The binder covered a helical patch on the damage-inducible protein DinB from Mucilaginibacter. One end of this surface was polar, with aspartates, an asparagine and a histidine. Toward the other end, a threonine, leucines and a phenylalanine offered nonpolar contact, bordered by a lysine and another histidine.

Target sequence: MENNQIKQQVNHAVEGFTSSASILNHWQGHRRLTRLVIEAFPEEELFNYAIGGMRPFAVMVHEMISIADAGIQDLFHNTSTPLAELSHHSGKCFACTKEEVLNLWDDVTHKIDTLWPLVPQQRFHEMMLAFGKFEGITSDLVLYWIDNEIHHRGQGYVYLRSLEIEPPAFWARY

Starting minibinder, 63 residues: MRLEDYPDEYLRAAAATIARHLREGELSESSVARHAEFIVEELKPVSDFTTEELLDAIRDALR

Predicted starting complex, target first:
């Protein structure tokens, strides 16, 4: 019987694909690009323009802010903010100007940078119940938060193009 | 006082990060106090420094 220890070592080595610091850098790079998309909207269209019964981009941005803000807080505190309590579901006034939207975006960006390094590394490998509803490995749920922002930024590109506004370059801005 | 002389590790880490944002122009000086207040509130479960102590540490990190 041949020794299979080499196969076991190879399998363990593959499990170390990336780091939490690399994921943070990835998320923040995408957040910088999304910020440029928000900036590219004229203020009136940011709040009022929509296609095909979809939401105005400002409403999508509010969702992104709410998810990221609750997400980083829950990640750090090991808690679960119920979905109904997220600010984009509460019915409260979110922001009335483009400047306010950008300030709220930046508040969350800086909060992520400050709190992320303080999260115990083991937490990324544990089960989490995001927003009282979505159960999964914490690192996978973090990817969901990132994916949501990328998804809605893509809708923002479609809106900008339909308004004949040149959006930021998809790749060249990194 | 130097940043490394502060005894609270959460205070040191937060001050270093906020000071970096200020040096890099990603956070304006007019927003520092508000951001420091956010961070102090979030860190209450693990630390009990004040906003003023964090602001002092940020200033020390910028020297």
């Amino acid at each position: 019987m041949e020794n299979n220890q080499i196969k076991q070592q190879v399998n363990h080595a593959v499990e170390g694909f990336t780091s939490s610091a690399s994921i943070l850098n990835h998320w923040q790079g995408h957040r910088r690009l999304t910020r440029l998309v928000i900036e590219a909207f004229p203020e009136e269209e940011l709040f009022n323009y929509a296609i095909g019964g979809m939401r105005p981009f400002a409403v999508m941005v509010h969702e992104m802010i709410s998810i990221a803000d609750a997400g980083i807080q829950d990640l750090f505190h090991n808690t679960s903010t119920p979905l109904a309590e997220l600010s984009h579901h509460s019915g409260k006034c979110f922001a009335c100007t483009k400047e306010e939207v950008l300030n709220l975006w930046d508040d969350v960006t800086h909060k992520i940078d400050t709190l992320w390094p303080l999260v115990p590394q083991q937490r990324f490998h544990e089960m989490m119940l995001a927003f009282g509803k979505f159960e999964g490995i914490t690192s996978d749920l973090v990817l969901y938060w990132i994916d949501n922002e990328i998804h809605h930024r893509g809708q923002g590109y479609v809106y900008l193009r339909s308004l004949e506004i040149e959006p930021p370059a998809f790749w060249a801005r990194y | 006082m130097r940043l490394e002389d502060y005894p609270d590790e959460y205070l040191r880490a937060a001050a270093a990060t906020i000071a970096r944002h200020l040096r890099e122009g990603e956070l304006s000086e007019s927003s520092v106090a508000r951001h420091a207040e956010f961070i102090v509130e979030e860190l209450k479960p693990v630390s009990d420094f004040t906003t003023e102590e964090l602001l002092d540490a940020i200033r020390d990190a910028l020297r």

All structures and binding changes described here were predicted by computation, and none was observed in an experiment.

At the start, the binder's first helix laid Y10, T17 and H21 against the target, a loop contributed E26 and L27, and the second helix presented R34, H35, F38, I39, E42 and L43, with P45 just beyond. Each trial mutated the baseline, meaning the best design so far, and was compared with it. Mutations always refer to the binder.

## Trial 1: R20T+E42K

R20T+E42K likely disfavored complex formation, according to the prediction. R20 had only grazed target D113, whereas E42 had packed against target Q73 and L115, hydrogen-bonded to H77 and formed a salt bridge with K111. The variant could not be placed reliably. A lysine facing target K111 would plausibly be repelled, although the two mutations were not separated. Neither was kept.

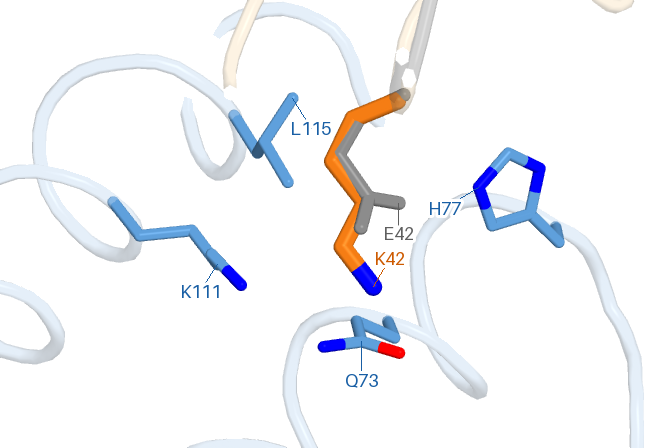
E42K laid onto the earlier pose, with the old side chain gray, the new one orange, and target Q73, H77, K111 and L115 blue. Only one of the repeated predictions is pictured each time, with dashes for its possible hydrogen bonds; the text counts only contacts that most of the models share.

## Trial 2: S31R+P45S

The S31R+P45S variant, modelled with the target, was seemingly a stronger binder. S31, in the second helix, had lacked a steady partner. Arginine there formed a salt bridge with target D107 and lay against N103, hydrogen-bonding to its side chain and backbone. In the loop, serine gave up proline's packing against target H77. The long, positive arginine was thus the likelier source of the gain, though it was not tested alone. Both mutations entered the baseline.

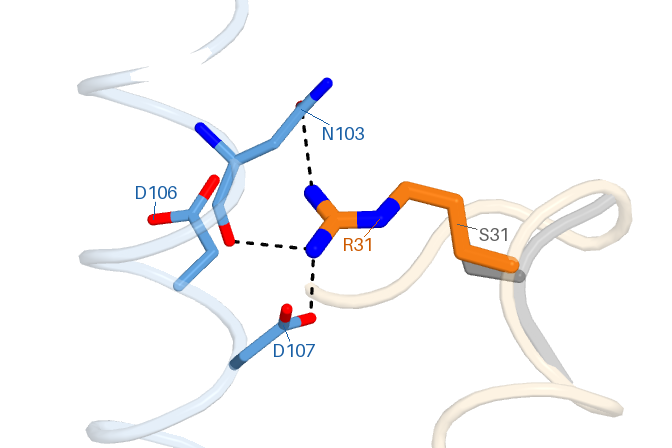
S31R with target N103, D106 and D107.

## Trial 3: E42D

With E42D, binding was predicted to be far poorer, and no dependable binding arrangement emerged. Aspartate preserved the charge but shortened the side chain by one methylene. This suggested that position 42 needed glutamate's reach to engage target H77 and K111 while lying against Q73 and L115. The baseline retained E42.

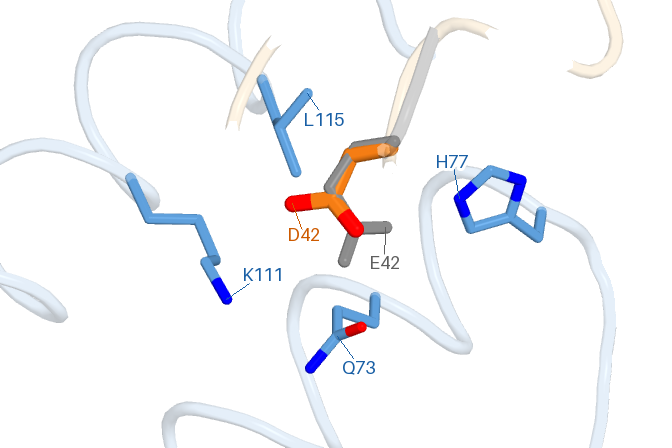
E42D with target Q73, H77, K111 and L115.

## Trial 4: H21D+F38I+S45E

For H21D+F38I+S45E, the prediction was greatly enhanced binding. The mutated positions did not readily explain this. H21 had hydrogen-bonded to target H110 and D113, while D21 put a negative charge near D113, normally a liability. I38 packed against target D107 as phenylalanine had, and E45 found no lasting partner.

Elsewhere, binder Y10 gained packing with target F76, I18 with target T114, and R34 with target D107. Binder T17 lost its packing, and E26 its backbone hydrogen bond to target H110. The helices may have settled into a better fit, but no single mutation could be credited. All three were carried forward.

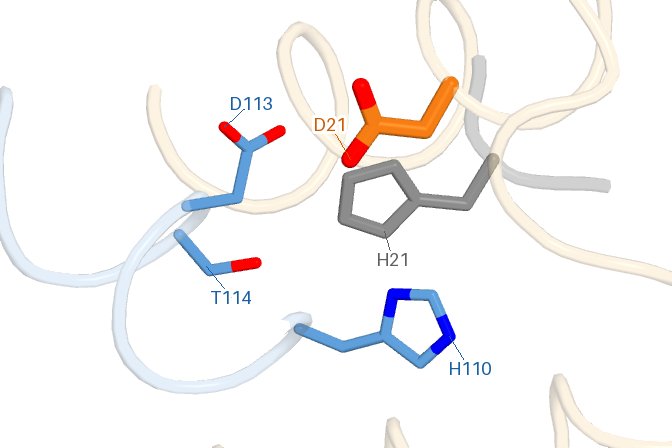
H21D with target H110, D113 and T114.

## Trial 5: Y10L+E26T+E42M

Y10L+E26T+E42M was computed to disfavor complex formation. Methionine preserved the packing and backbone hydrogen bond of E42, but lost the side-chain hydrogen bond to target H77 and the salt bridge with K111. L10 still met target L118 but no longer F76, and position 26 stayed marginal. Losing either the carboxylate or the aromatic ring could have explained the decline. The baseline stood.

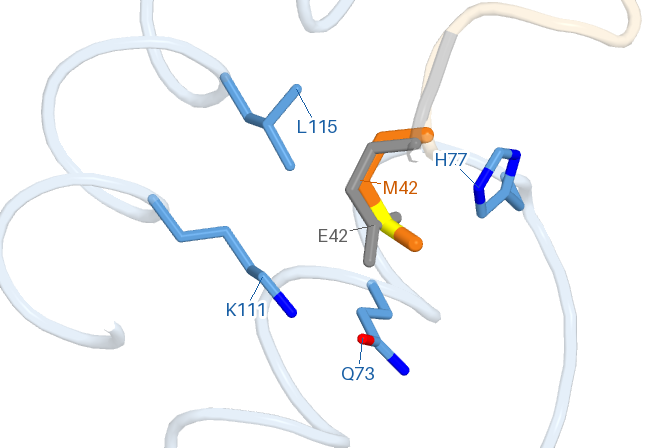
E42M with target Q73, H77, K111 and L115.

## Trial 6: I18Q+R34K+H35Q

In the model, I18Q+R34K+H35Q seemed a much weaker binder, and its position on the target was uncertain. I18 had packed against target T114, H35 had hydrogen-bonded to that threonine and rested against target H110, and R34 had paired with target D107. Flexible, polar glutamines may have fitted poorly around the threonine, while lysine lacked arginine's broad hydrogen-bonding group. All three were discarded.

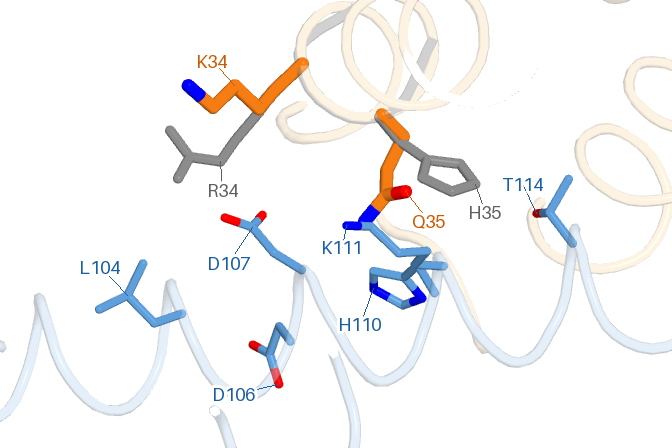
H35Q and R34K laid onto the earlier pose, near target D107, H110 and T114.

## Trial 7: A13W+R34H

After A13W+R34H, binding was expected to be much poorer. Tryptophan, in the first helix, added packing against target P117 and L118 and a hydrogen bond to the T114 backbone. H34 made a hydrogen bond to target D107 in place of the salt bridge. Binder T17 and D21 gained contacts, but Y10 left target F76, I18 left target T114, and R31 lost its bond to the target N103 backbone. The new contacts apparently did not compensate for those lost, and neither mutation was kept.

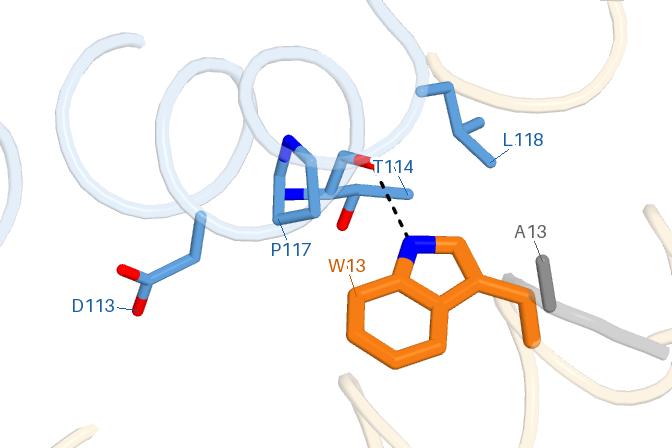
A13W with target D113, T114, P117 and L118.

## Trial 8: R20K+L27E+H35R

R20K+L27E+H35R was predicted to strongly disfavor complex formation, leaving no trustworthy structure to inspect. In this baseline, R20 formed a salt bridge with target D113, while L27 and H35 both lay against target H110. Replacing those two packing residues with charged side chains may have spoiled the fit around that histidine, though R20K could also have contributed. The baseline was unchanged.

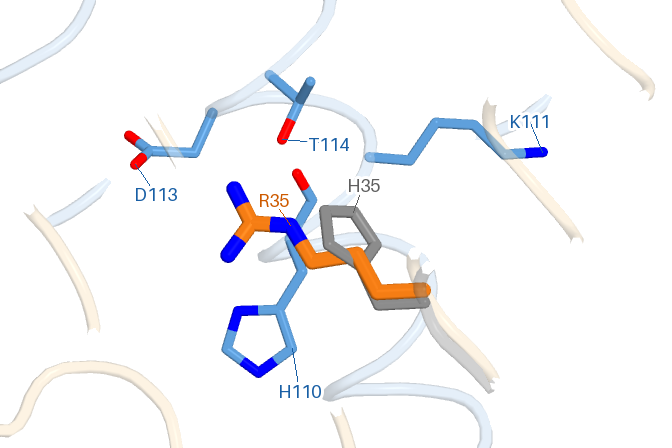
H35R laid onto the earlier pose, near target H110, K111, D113 and T114.

## Trial 9: Y10W+A14H+R20E

The modelled Y10W+A14H+R20E variant appeared to be a far weaker binder, with no well-defined placement. All three mutations lay in the first helix. Larger rings might have crowded target F76 and L118 at position 10, or target T114 at position 14. R20E also reversed the charge that had paired with target D113. None was retained.

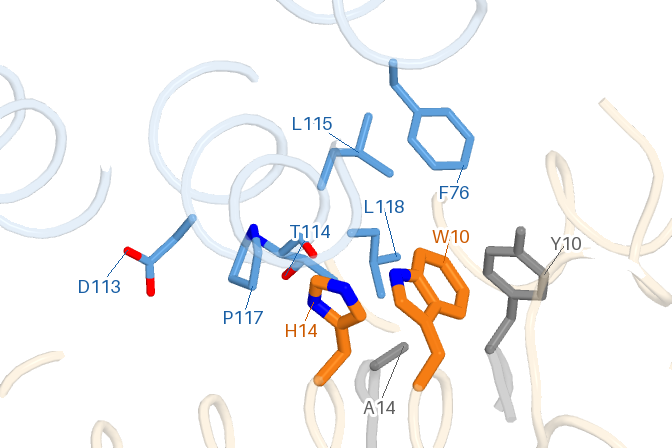
Y10W and A14H laid onto the earlier pose, near target F76, T114 and L118.

## Trial 10: I18Y+D21N+H35F

Next came I18Y+D21N+H35F, with a prediction of sharply reduced binding. Asparagine removed the negative charge near target D113, but phenylalanine could not reproduce the hydrogen bond from H35 to target T114, and tyrosine added bulk where I18 had met that same threonine. Crowding was plausible, although the complex was too uncertain to confirm it. The baseline remained.

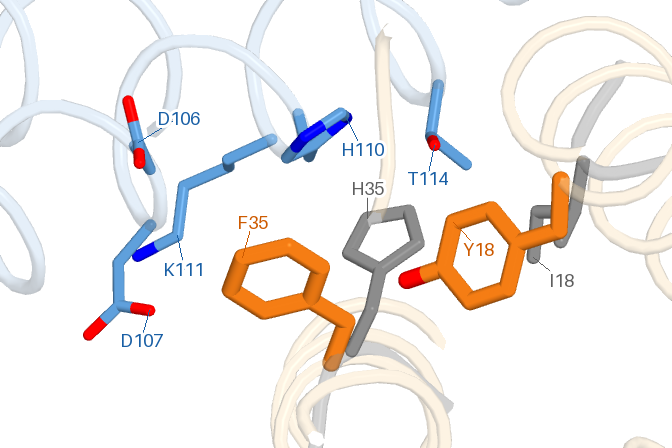
H35F and I18Y with target D107, H110, K111 and T114.

## Trial 11: D21R+E42G

With D21R+E42G, predicted binding was far poorer, and the binder found no convincing position. Arginine could in principle have complemented target D113. Glycine, however, removed the side chain that had engaged target H77 and K111, and it tends to destabilize helices. That loss may have masked any benefit at position 21. Both mutations were dropped.

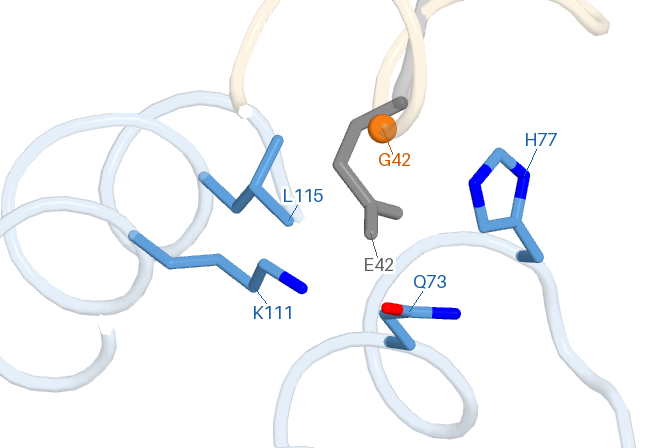
E42G with target Q73, H77, K111 and L115.

## Trial 12: A13K

A13K likely favored complex formation in the model. Alanine had only brushed target L118, whereas lysine packed against it. No salt bridge appeared, so the gain probably came from the hydrocarbon part of the side chain. Unlike the earlier variant carrying tryptophan here, this one left the other contacts intact, perhaps because lysine is slender and flexible. A13K joined the baseline.

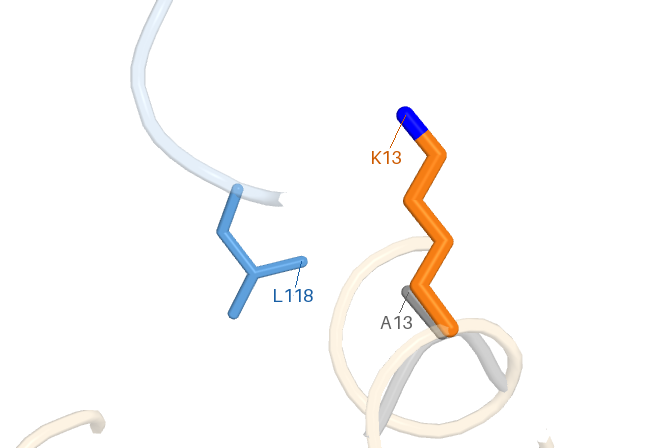
A13K with target L118.

## Trial 13: L27Y

Modelled in the complex, L27Y was seemingly a much weaker binder. Tyrosine in the loop still packed against target H110, but binder I18 lost its contact with target T114. The larger ring may have nudged the first helix away, although this only partly explained so large a decline. Leucine was retained.

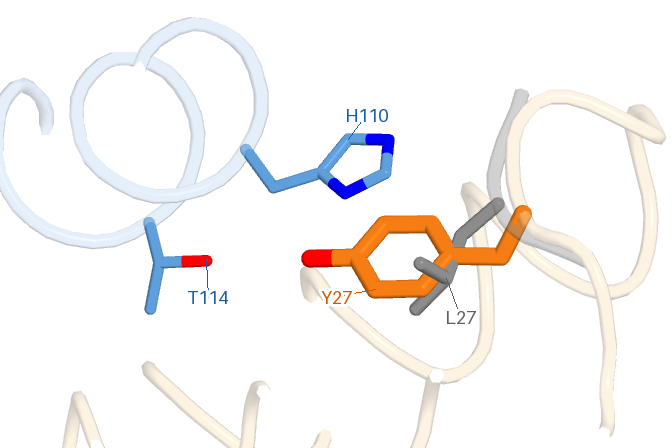
L27Y with target H110 and T114.

## Trial 14: R20K+R31E+E42W

With R20K+R31E+E42W, binding was expected to be far poorer, and no reliable complex was obtained. K20 conserved its charge, but E31 put an acid where arginine had paired with target D107. W42 substituted a bulky ring for the partner of target K111. Removing the basis of these salt bridges was a likely cause, and the baseline stood.

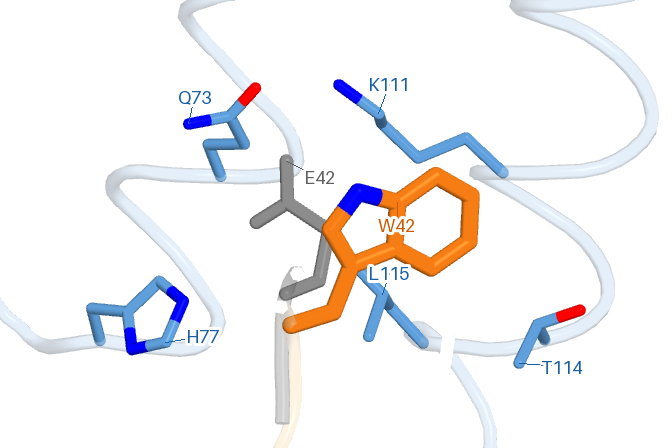
E42W with target Q73, H77, K111 and L115.

## Trial 15: R31D+H35F+E42G

For R31D+H35F+E42G, the computed outcome was greatly reduced binding, with the binder's placement unresolved. Each mutation removed a group used in polar contact: the positive charge facing target D107, the ring nitrogen bonding to target T114, and the carboxylate facing target K111. Their separate costs could not be distinguished, and none was kept.

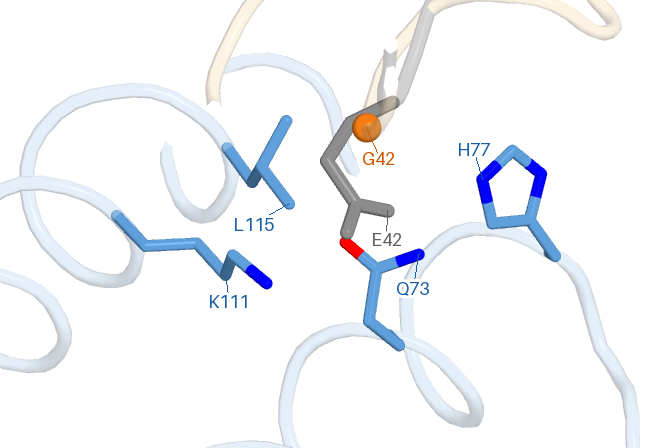
E42G with target Q73, H77, K111 and L115.

## Trial 16: E26K+L27N+R31Y

E26K+L27N+R31Y was predicted to strongly disfavor complex formation. K26 remained peripheral, and N27 still lay against target H110. Y31 hydrogen-bonded to target D107 and packed against H110, but lacked arginine's salt bridge and its hydrogen bonds to target N103. Binder I18 also left target T114, as it had with L27Y. Both the lost charge and the altered loop may have mattered, and the baseline was kept.

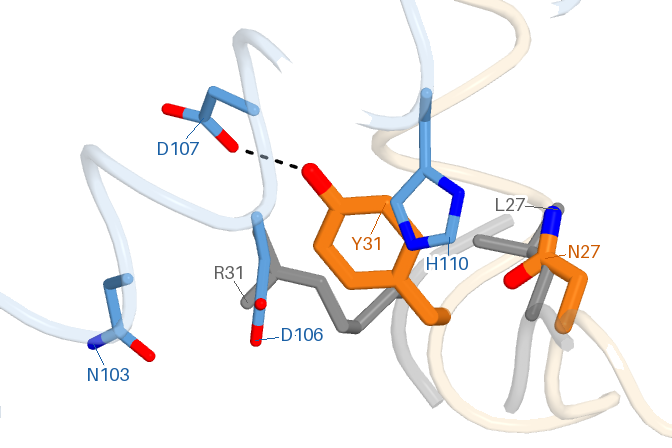
R31Y and L27N with target N103, D106, D107 and H110.

## The best design

The best design came from trial 12 and carried A13K+H21D+S31R+F38I+P45E. It was predicted to bind far better than the starting design.

Final sequence: MRLEDYPDEYLRKAAATIARDLREGELSESRVARHAEIIVEELKEVSDFTTEELLDAIRDALR

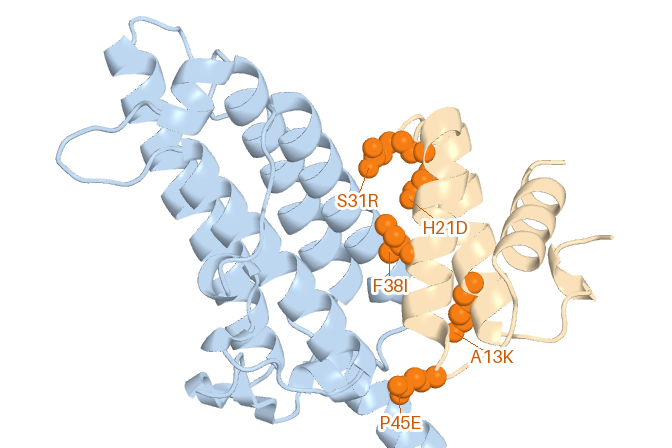
The final complex, with the target pale blue, the binder pale orange, and side chains that differ from the start as orange spheres.

## What the predictions favored

The predictions favored a second helix that matched the target's charges: arginines at 31 and 34 facing target D107, and glutamate at 42 reaching target H77 and K111. Between them, the preferred design kept H35 bonded to target T114, with I38, I39 and L43 supplying packing. Elsewhere it placed Y10 against target F76 and L118, K13 against target L118, I18 against target T114, R20 beside target D113, and L27 against target H110. D21 and E45 belonged to a favorable combination, but their own roles remained unexplained.

Single mutations gave the clearest guidance, favoring lysine over alanine at 13, leucine over tyrosine at 27, and glutamate over the shorter aspartate at 42. Less directly, the combined mutations argued against acids at 20 or 31, against replacing R34, H35 or E42, and against bulky additions that gained contacts at the expense of the packing on target F76 and T114.